# YCII-related domain-containing protein: changing a nanobody one residue at a time

The target is the YCII-related domain-containing protein from leotiomyceta.

Target sequence: MSLTRSTRQAYLQLARTLKYPSNLSKGRNVSAVDTPVKHEWIVILPDSEGALERRNKARPDHLKALIPRVAAGFWTFGGAVLEETEAPGEYLKVKGSVMLALAESKEQVLQALREDIFHTAGVWDWDKVQVLPFKTGIRKPL

Starting binder, a nanobody, with each chain numbered sequentially: QVQLQESGGGLVQAGGSLRLSCAASGNPVSRNSMGWYRQAPGKEREFVAAIFWDGVIVYADSVKGRFTISRDNAKNTVYLQMNSLKPEDTAVYYCASDLQAYWGQGTQVTVSS

In silico complex, binder last:
């Protein structure tokens, strides 16, 4: 059993003992619940031309809607891409977003993005979105 | 390293007010998203309020209009002014940085009816 499989199995056993298997589940109490495998995704979201004002207007609603997805473990990292490094006392000139997701499929990630006000308000340039399989190698707290 | 220390909790009667403080070290509150969460006994930790690095503020619906989050960049401190407190607000309140990346130890708020 690989180290990755063992670690994930331990986590899944702890988190999934209450989950219901999808088929043949009637009358079956299965402690080893068939939990869908989740993968890491890097999500790169350039803003549309001229989007900064729209981003600033939509950002409170965007952030409010992110909070439950962060709590659920769907978004595991997120940040704003800047035109230039920040300087003390200056407003940040944001040009996009980068996030990491933990999700079963690319389509689940894309659906979450379509539901986001940054998509529906035309902040993110949908033609340039990238959702790529990813494997975290280093993760340290700041 | 980021360290967060909450203070200002206590016992208060319903309808009263408290101000919580979160002193941060290691990272400027002006450059990080800061927030308050709470956990009542037997319940999951829930979001209360956040102030993001650009000054955007978000509140949980249950506290909007009663609680105010603010920050003092010179003191590297975030505040939660809690007015019109209800017994349902009884919980341990936690300061958090970067949407739950770093947590303080918590401060108890108890609202008696």
């Amino acid at each position: 059993m690989s180290l990755t499989r063992s670690t994930r199995q331990a986590y899944l056993q702890l988190a999934r003992t209450l989950k219901y298997p999808s088929n043949l589940s009637k009358g079956r109490n299965v402690s080893a619940v068939d939990t869908p495998v989740k993968h890491e995704w890097i999500v790169i979201l350039p803003d549309s031309e001229g989007a900064l004002e729209r981003r600033n207007k939509a950002r409170p609603d965007h952030l409010k809607a992110l909070i439950p997805r962060v709590a659920a473990g769907f978004w595991t990292f997120g940040g704003a891409v800047l035109e230039e490094t920040e300087a003390p006392g200056e407003y940040l000139k944001v040009k996009g977003s980068v996030m990491l997701a933990l999700a079963e499929s690319k389509e689940q990630v894309l659906q979450a993005l379509r539901e986001d006000i940054f998509h529906t308000a035309g902040v993110w340039d949908w033609d340039k979105v990238q959702v790529l399989p990813f494997k975290t190698g280093i993760r340290k707290p700041l | 390293q980021v360290q967060l220390q909450e203070s200002g909790g206590g016992l208060v009667q319903a309808g009263g007010s408290l101000r919580l403080s979160c002193a941060a070290s290691g990272n400027p509150v002006s450059r990080n998203s800061m927030g308050w969460y709470r956990q009542a006994p037997g319940k999951e930790r829930e979001f209360v309020a956040a102030i993001f690095w650009d000054g955007v503020i978000v509140y949980a619906d249950s506290v909007k209009g009663r609680f105010t989050i603010s920050r003092d960049n010179a003191k590297n401190t975030v505040y939660l002014q809690m007015n019109s407190l209800k017994p349902e607000d009884t919980a341990v309140y936690y300061c958090a940085s970067d949407l739950q990346a770093y947590w303080g130890q918590g401060t108890q708020v108890t609202v008696s009816s």

Every structure and every binding effect described here is a computed prediction, not a laboratory measurement.

## N27Q

Q: Asn27 sits in CDR1 of the binder. What happens when it becomes Gln, which has the same amide on a side chain one carbon longer?

A: The change is predicted to be neutral, so the starting design remains the incumbent. Asn27 has no steady contact with the target, and neither does Gln27, although the modelled pose shifts a little. The likely reason is that a similar polar group replaces one that was doing little at the interface.

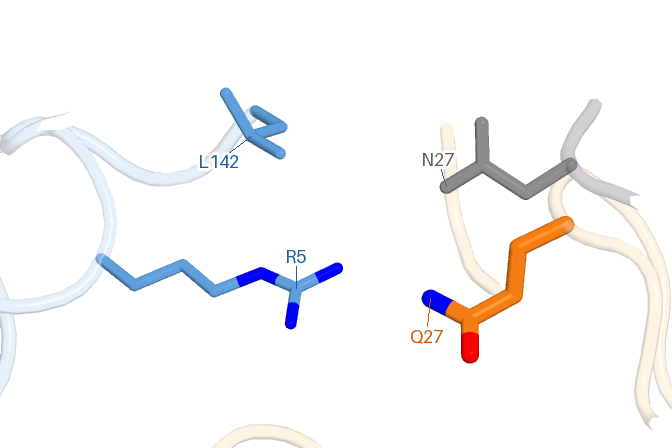
Close-up of N27Q, with the old side chain in gray, the new one in orange and the target's Arg5 and Leu142 in blue. In every panel, a dashed line is a polar contact in that particular model; only those that persist from model to model count as bonds in the text.

## D54F

Q: Asp54 lies in CDR2. How does the binder fare when this small acid becomes Phe, a large, uncharged aromatic?

A: The mutant is far inferior by the score, and the incumbent stays. Asp54 forms a salt bridge with the target's Arg59. With Phe54 the model settles on no reliable pose, so there are no new contacts to read. Phe cannot keep the charge pair, but its bulk may be the larger problem at this position.

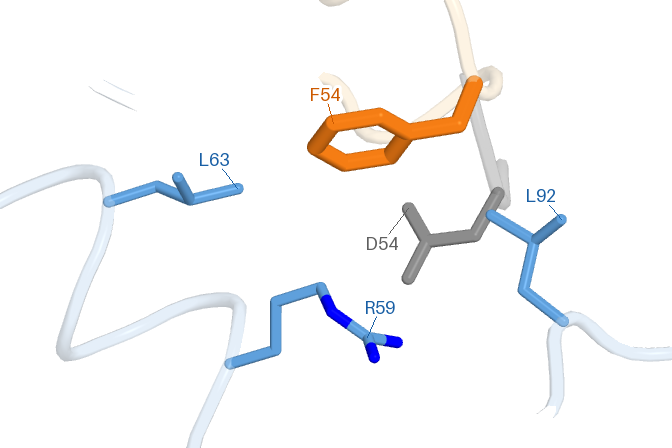
Close-up of D54F, with the target's Arg59, Leu63 and Leu92.

## D54G

Q: The same CDR2 residue, Asp54, now becomes Gly, which has no side chain at all. What does that do?

A: This mutant is predicted to strengthen binding, and it becomes the new incumbent. The salt bridge from Asp54 to the target's Arg59 is gone, and Gly54 makes no steady contact of its own. Next door, the backbone of the binder's Trp53 now hydrogen-bonds to Arg59. That may repay part of the loss, and it suggests that a small residue suits this spot better than the charge does, though the contacts alone do not prove it.

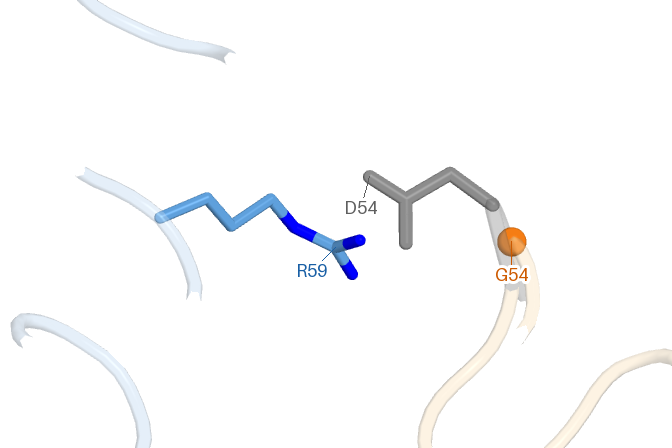
Close-up of D54G, with the target's Arg59.

## Y102F

Q: Tyr102 is in CDR3. Phe keeps the ring and drops only the hydroxyl. Does the binder notice?

A: Yes: predicted affinity decreases sharply, and the D54G design remains the incumbent. Tyr102 packs against the target's Pro141, and the mutant yields no dependable pose to compare with it. The only chemical difference is the lost hydroxyl, so a polar tip may matter here. However, the incumbent shows no hydrogen bond from Tyr102, so its contacts do not explain so large a drop.

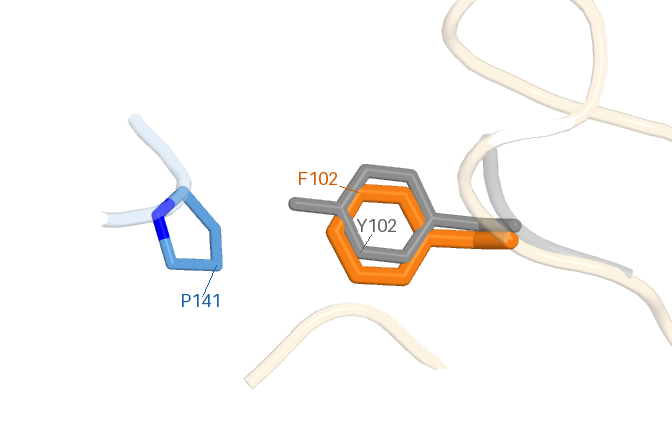
Close-up of Y102F, with the variant laid onto the earlier design's pose and the target's Pro141 shown.

## F52W

Q: Phe52 is a CDR2 aromatic. What if it becomes Trp, which is larger still?

A: The score barely separates the two, so the change counts as neutral and the incumbent is kept. Phe52 packs on the target's Leu63; Trp52 covers both Leu63 and Ile67 after a shift in the pose. The extra contact brings no predicted gain. Both side chains are large and aromatic, which may be why one can stand in for the other.

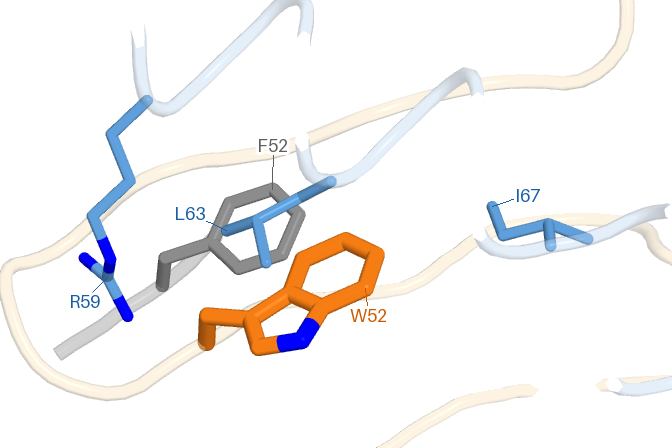
Close-up of F52W, with the target's Arg59, Leu63 and Ile67.

## V58E

Q: Val58, at the end of CDR2, becomes Glu, trading a compact nonpolar side chain for an acid. The target has a lysine, Lys64, nearby. Does the acid help?

A: The mutant is predicted to weaken binding, and the incumbent holds. Val58 packs against the target's Lys64, and Glu58 still does, but no salt bridge appears. The binder's own Lys64 now lies close to the target's Lys64, setting two positive charges near each other. Tyr102 gains a side-chain hydrogen bond to the backbone of the target's Leu142, while Gln100 loses its packing on Ala71. A plausible cause is that a charged side chain is a poor substitute for a nonpolar one here.

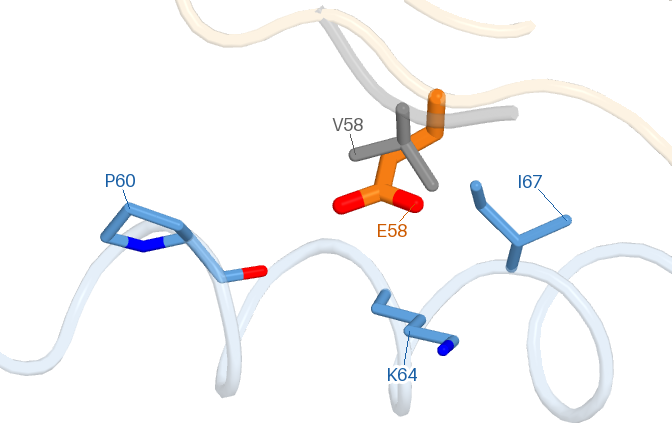
Close-up of V58E, with the target's Pro60, Lys64 and Ile67.

## F52Y

Q: Back at CDR2 position 52, Phe becomes Tyr, adding a hydroxyl to the same ring. What changes?

A: Almost nothing by the score: the change is predicted to be neutral, and the incumbent stays. Both Phe52 and Tyr52 pack on the target's Leu63. The pose shifts, and CDR3 contacts are exchanged: Tyr102 gains a side-chain hydrogen bond to the backbone of Leu142, while Leu99 loses its packing on Val70 and Gln100 its packing on Ala71. Keeping the ring probably preserves what matters at position 52.

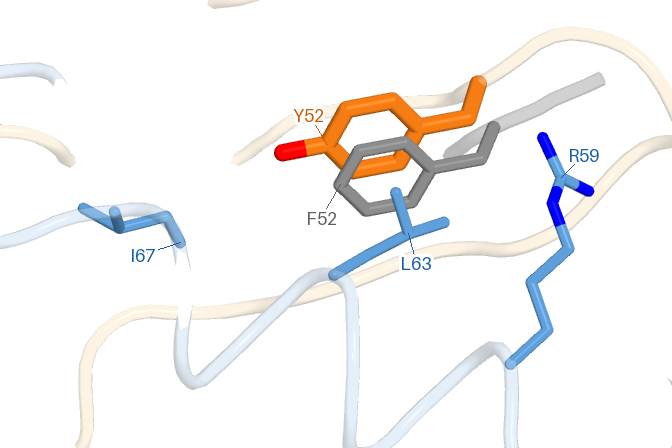
Close-up of F52Y, with the target's Arg59, Leu63 and Ile67.

## F52H

Q: His also carries an aromatic ring, but a smaller and more polar one. Can it replace Phe52 in CDR2?

A: Not according to the model, which predicts a strongly deleterious change; the incumbent is unchanged. The packing of Phe52 on the target's Leu63 has no readable counterpart, because the mutant gives no trustworthy pose. The smaller, more polar ring is probably a poor match for a nonpolar leucine.

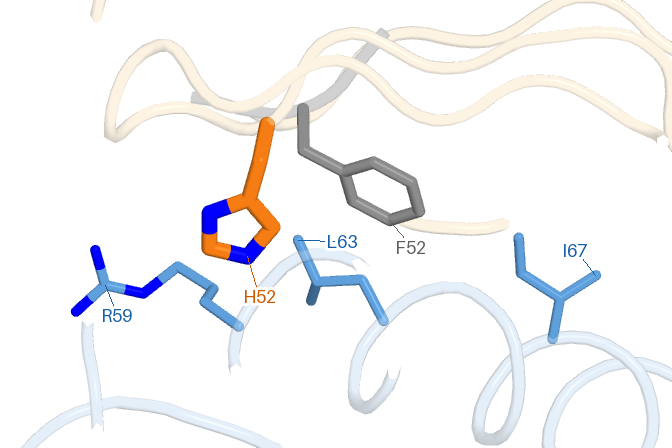
Close-up of F52H, with the target's Arg59, Leu63 and Ile67.

## V56T

Q: Val56, also in CDR2, becomes Thr. The two have nearly the same shape, but Thr carries a hydroxyl. Is that an improvement?

A: Predicted affinity decreases, so the incumbent stays. Val56 packs on the target's Pro60 and Leu63. Thr56 keeps both contacts and adds a hydrogen bond to Arg59, yet the neighboring Trp53 loses its packing on that same Arg59. The gained bond does not pay for the change, perhaps because a polar group is less at home beside proline and leucine.

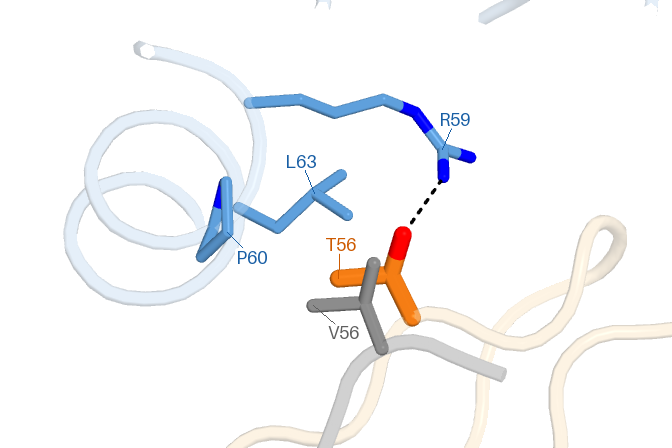
Close-up of V56T, with the target's Arg59, Pro60 and Leu63.

## F52K

Q: What if Phe52 in CDR2 becomes Lys, a long, flexible side chain with a positive charge?

A: The mutant is far inferior by the score and does not displace the incumbent. Phe52 rests on the target's Leu63; for Lys52 the model offers no pose worth interpreting. A positive charge is likely to be unwelcome next to Leu63, with the target's Arg59 and Lys64 also in this region.

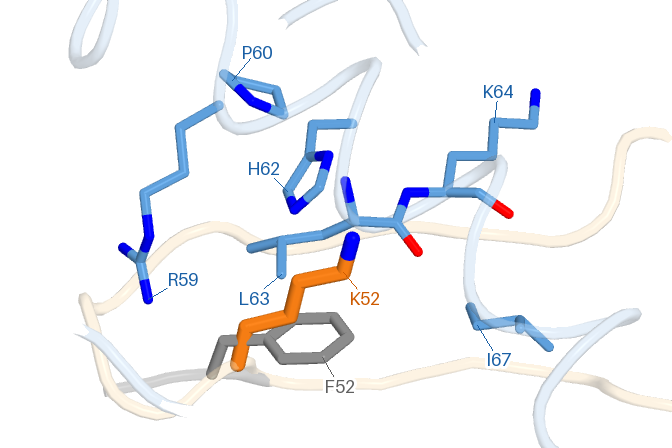
Close-up of F52K, with the variant laid onto the earlier design's pose and the target's Arg59, Pro60, His62, Leu63, Lys64 and Ile67 shown.

## F52M

Q: Met is nonpolar and fairly large, but it has no ring. Is that enough at CDR2 position 52?

A: It is not: binding is predicted to weaken greatly, and the incumbent remains. The packing of Phe52 on the target's Leu63 cannot be compared with anything, since no reliable pose emerges for Met52. Because Met is itself nonpolar, the missing aromatic ring is the likelier culprit.

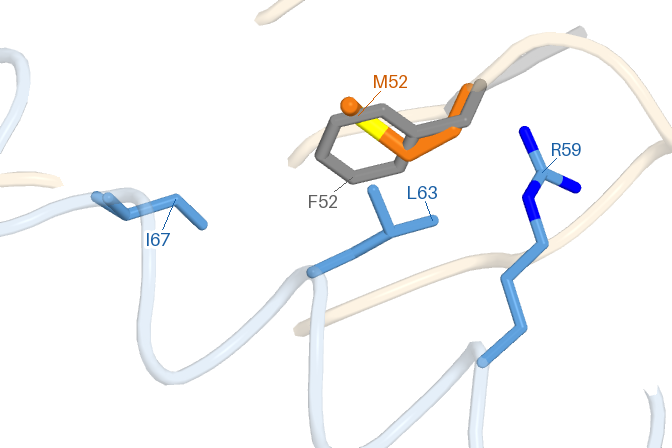
Close-up of F52M, with the variant laid onto the earlier design's pose and the target's Arg59, Leu63 and Ile67 shown.

## V58T

Q: Val58 in CDR2 becomes Thr, a near match in size with an added hydroxyl. How does it compare?

A: The change is predicted to be deleterious, and the incumbent is retained. Val58 and Thr58 both pack on the target's Lys64, with a shift in the pose between them. The listed contact is the same, so it does not account for the loss. The added polarity is one possible reason.

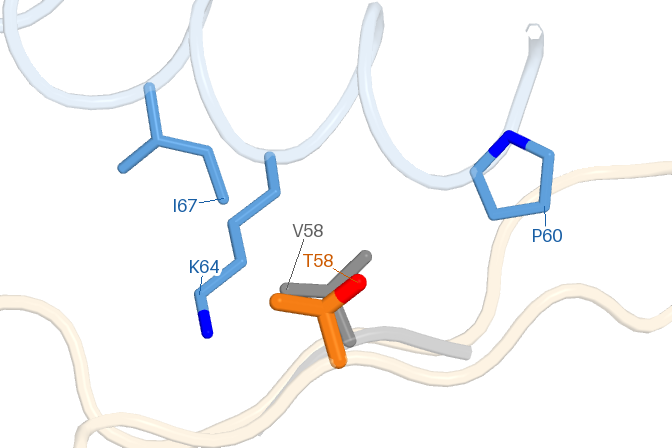
Close-up of V58T, with the target's Pro60, Lys64 and Ile67.

## V58Y

Q: Now Val58 becomes Tyr, which brings a large ring to the same CDR2 position. Is there a place for it?

A: Seemingly not, as this mutant is far inferior by the score and the incumbent stays put. Val58 packs on the target's Lys64, whereas Tyr58 leaves the model without a pose it can support. The side chain is much larger than Val, and that size is probably too much here.

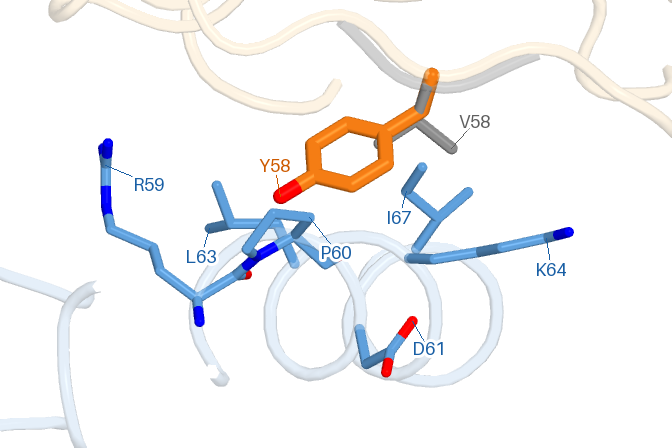
Close-up of V58Y, with the variant laid onto the earlier design's pose and the target's Arg59, Pro60, Asp61, Leu63, Lys64 and Ile67 shown.

## W53Y

Q: Trp53 neighbors Gly54 in CDR2. What does the binder gain or lose when it becomes Tyr, a smaller aromatic with a hydroxyl?

A: It loses on balance: the mutant is predicted to weaken binding, and the incumbent continues. Trp53 packs on the target's Arg59, Ala80 and Leu92, and its backbone hydrogen-bonds to Arg59. Tyr53 keeps that backbone bond and the Leu92 contact, and it adds packing and a hydrogen bond to Glu86. Packing on Arg59 and Ala80 disappears. The smaller ring probably covers less of the surface, and the new polar contact does not make up for it.

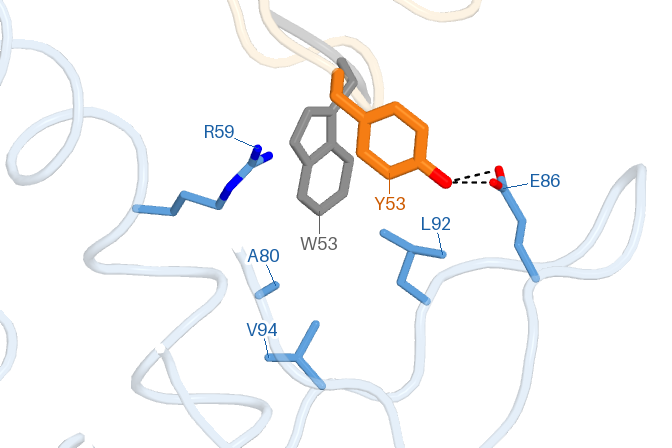
Close-up of W53Y, with the target's Arg59, Ala80, Glu86, Leu92 and Val94.

## Y102E

Q: Tyr102 in CDR3 becomes Glu, giving up the ring for a flexible acid. What is the effect?

A: Predicted affinity increases, and this mutant is the new incumbent, carrying D54G + Y102E. Both Tyr102 and Glu102 pack on the target's Pro141. As the pose shifts, Val58 gains packing on Ile67 and Gln100 loses its contact with Ala71. No new charge pair appears, so the contacts explain the gain only in part. Together with the poor showing of Phe102, it hints that this position favors a side chain with a polar end.

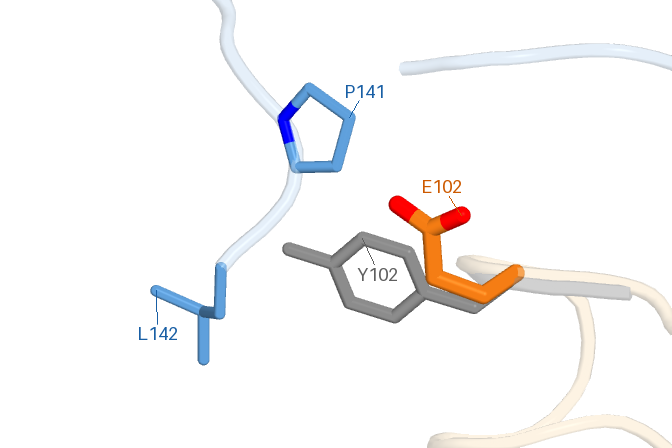
Close-up of Y102E, with the old binder laid onto the new pose and the target's Pro141 and Leu142 shown.

## L99A

Q: Leu99 is a nonpolar CDR3 residue. What remains if it is cut back to Ala?

A: Very little: the change is predicted to be strongly deleterious, and the incumbent stays. Leu99 packs on the target's Ile67 and Val70. Ala99 has only a slight contact with Leu142, in a pose that is no longer the same. Ala is probably too small to fill the role of Leu against these nonpolar residues.

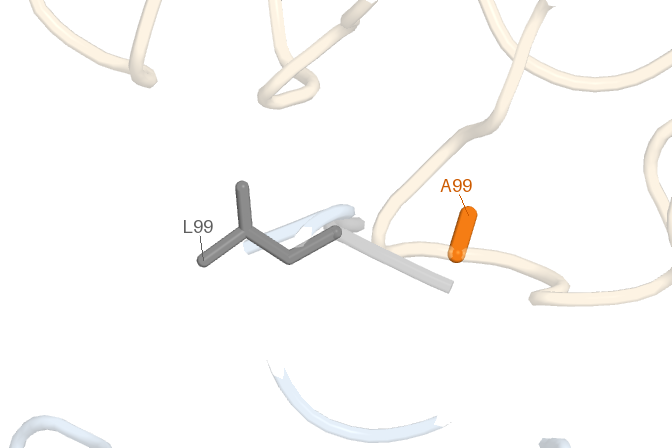
Close-up of L99A, with the old binder laid onto the new pose and no target residue close enough to be drawn.

## Q100E

Q: Gln100, next along CDR3, becomes Glu. The size hardly changes, but a negative charge arrives. Does it matter?

A: It does: the mutant is superior by the score and becomes the incumbent, now D54G + Y102E + Q100E. Gln100 touches the target's Val70 and Ala71 only lightly, while Glu100 packs more firmly on Ala71. The pose shifts, and Phe52 gives up its packing on Ile67. The negative charge may help, but no salt bridge is seen, so the contacts leave the gain largely unexplained.

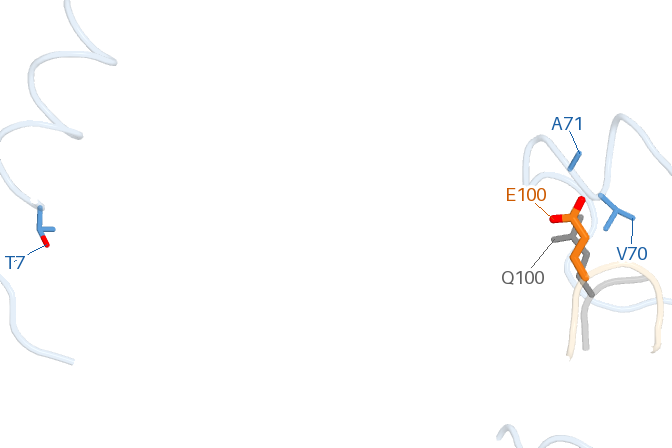
Close-up of Q100E, with the target's Thr7, Val70 and Ala71.

## F52I

Q: Phe52 in CDR2 becomes Ile, which is nonpolar but branched and without a ring. Can it do the same job?

A: The prediction says no, by a wide margin, and the incumbent is kept. Phe52 packs on the target's Leu63, and Ile52 gives no confident arrangement to set beside it. Nonpolar character alone seems not to be enough here; the large aromatic ring appears to matter.

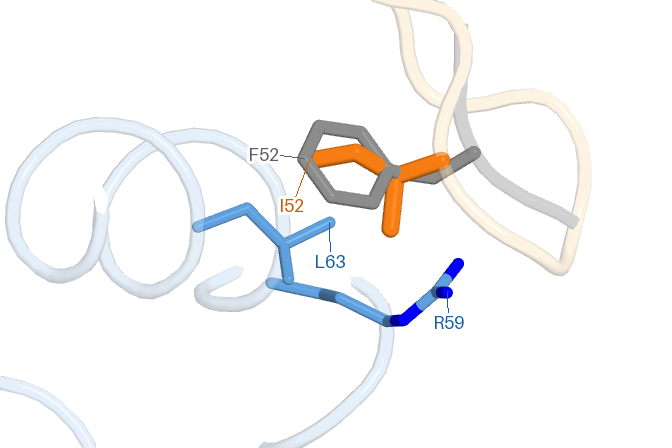
Close-up of F52I, with the variant laid onto the earlier design's pose and the target's Arg59 and Leu63 shown.

## The final design

The overall best is the starting nanobody with D54G + Y102E + Q100E. It is far superior to the start by the score, and its interface is modelled with confidence.

Final binder sequence: QVQLQESGGGLVQAGGSLRLSCAASGNPVSRNSMGWYRQAPGKEREFVAAIFWGGVIVYADSVKGRFTISRDNAKNTVYLQMNSLKPEDTAVYYCASDLEAEWGQGTQVTVSS

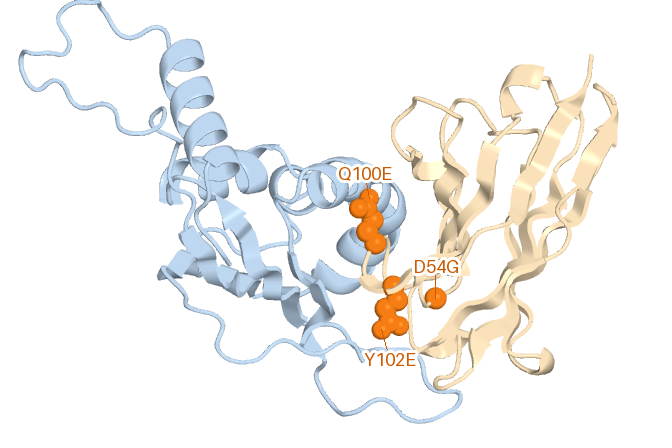
The whole final complex, with the target in pale blue, the binder in pale orange and the side chains that differ from the start (positions 54, 100 and 102) as orange spheres.

## What this target wants from a binder

The predictions favor a largely nonpolar CDR2 set against the target's helical residues Arg59, Pro60, Leu63, Lys64 and Ile67. Position 52 needs a large aromatic: Phe, Trp and Tyr score about alike, while His, Lys, Met and Ile all fall far behind. Position 53 favors Trp, which reaches Arg59 and Leu92; Tyr is weaker despite its extra hydrogen bond.

Positions 56 and 58 favor Val. Thr is weaker at both, and at 58 Glu is weaker too, while the bulk of Tyr is much worse. Position 54 favors Gly over Asp, even at the cost of a salt bridge, and Phe should be avoided there.

In CDR3, Leu99 appears important for packing on Ile67 and Val70, and trimming it to Ala is costly. Glu is preferred to Gln at position 100 and to Tyr at 102, where Phe does badly. The contacts do not fully explain either preference, and Q100E was tried only with Glu102 already in place.

Some contacts of the final model remain untested by any change: Phe47 on Ile67, the salt bridge from Asp61 to the target's Lys64, and Gln1 against Pro141 and Leu142. They are sensible to keep, but their value is an assumption. At position 27, Asn and Gln score alike in the starting design.

The broader lesson is that an added polar contact does not guarantee a better predicted binder. V56T and W53Y each gain a hydrogen bond and still lose ground, so here the predictions favor preserving well-matched nonpolar packing first.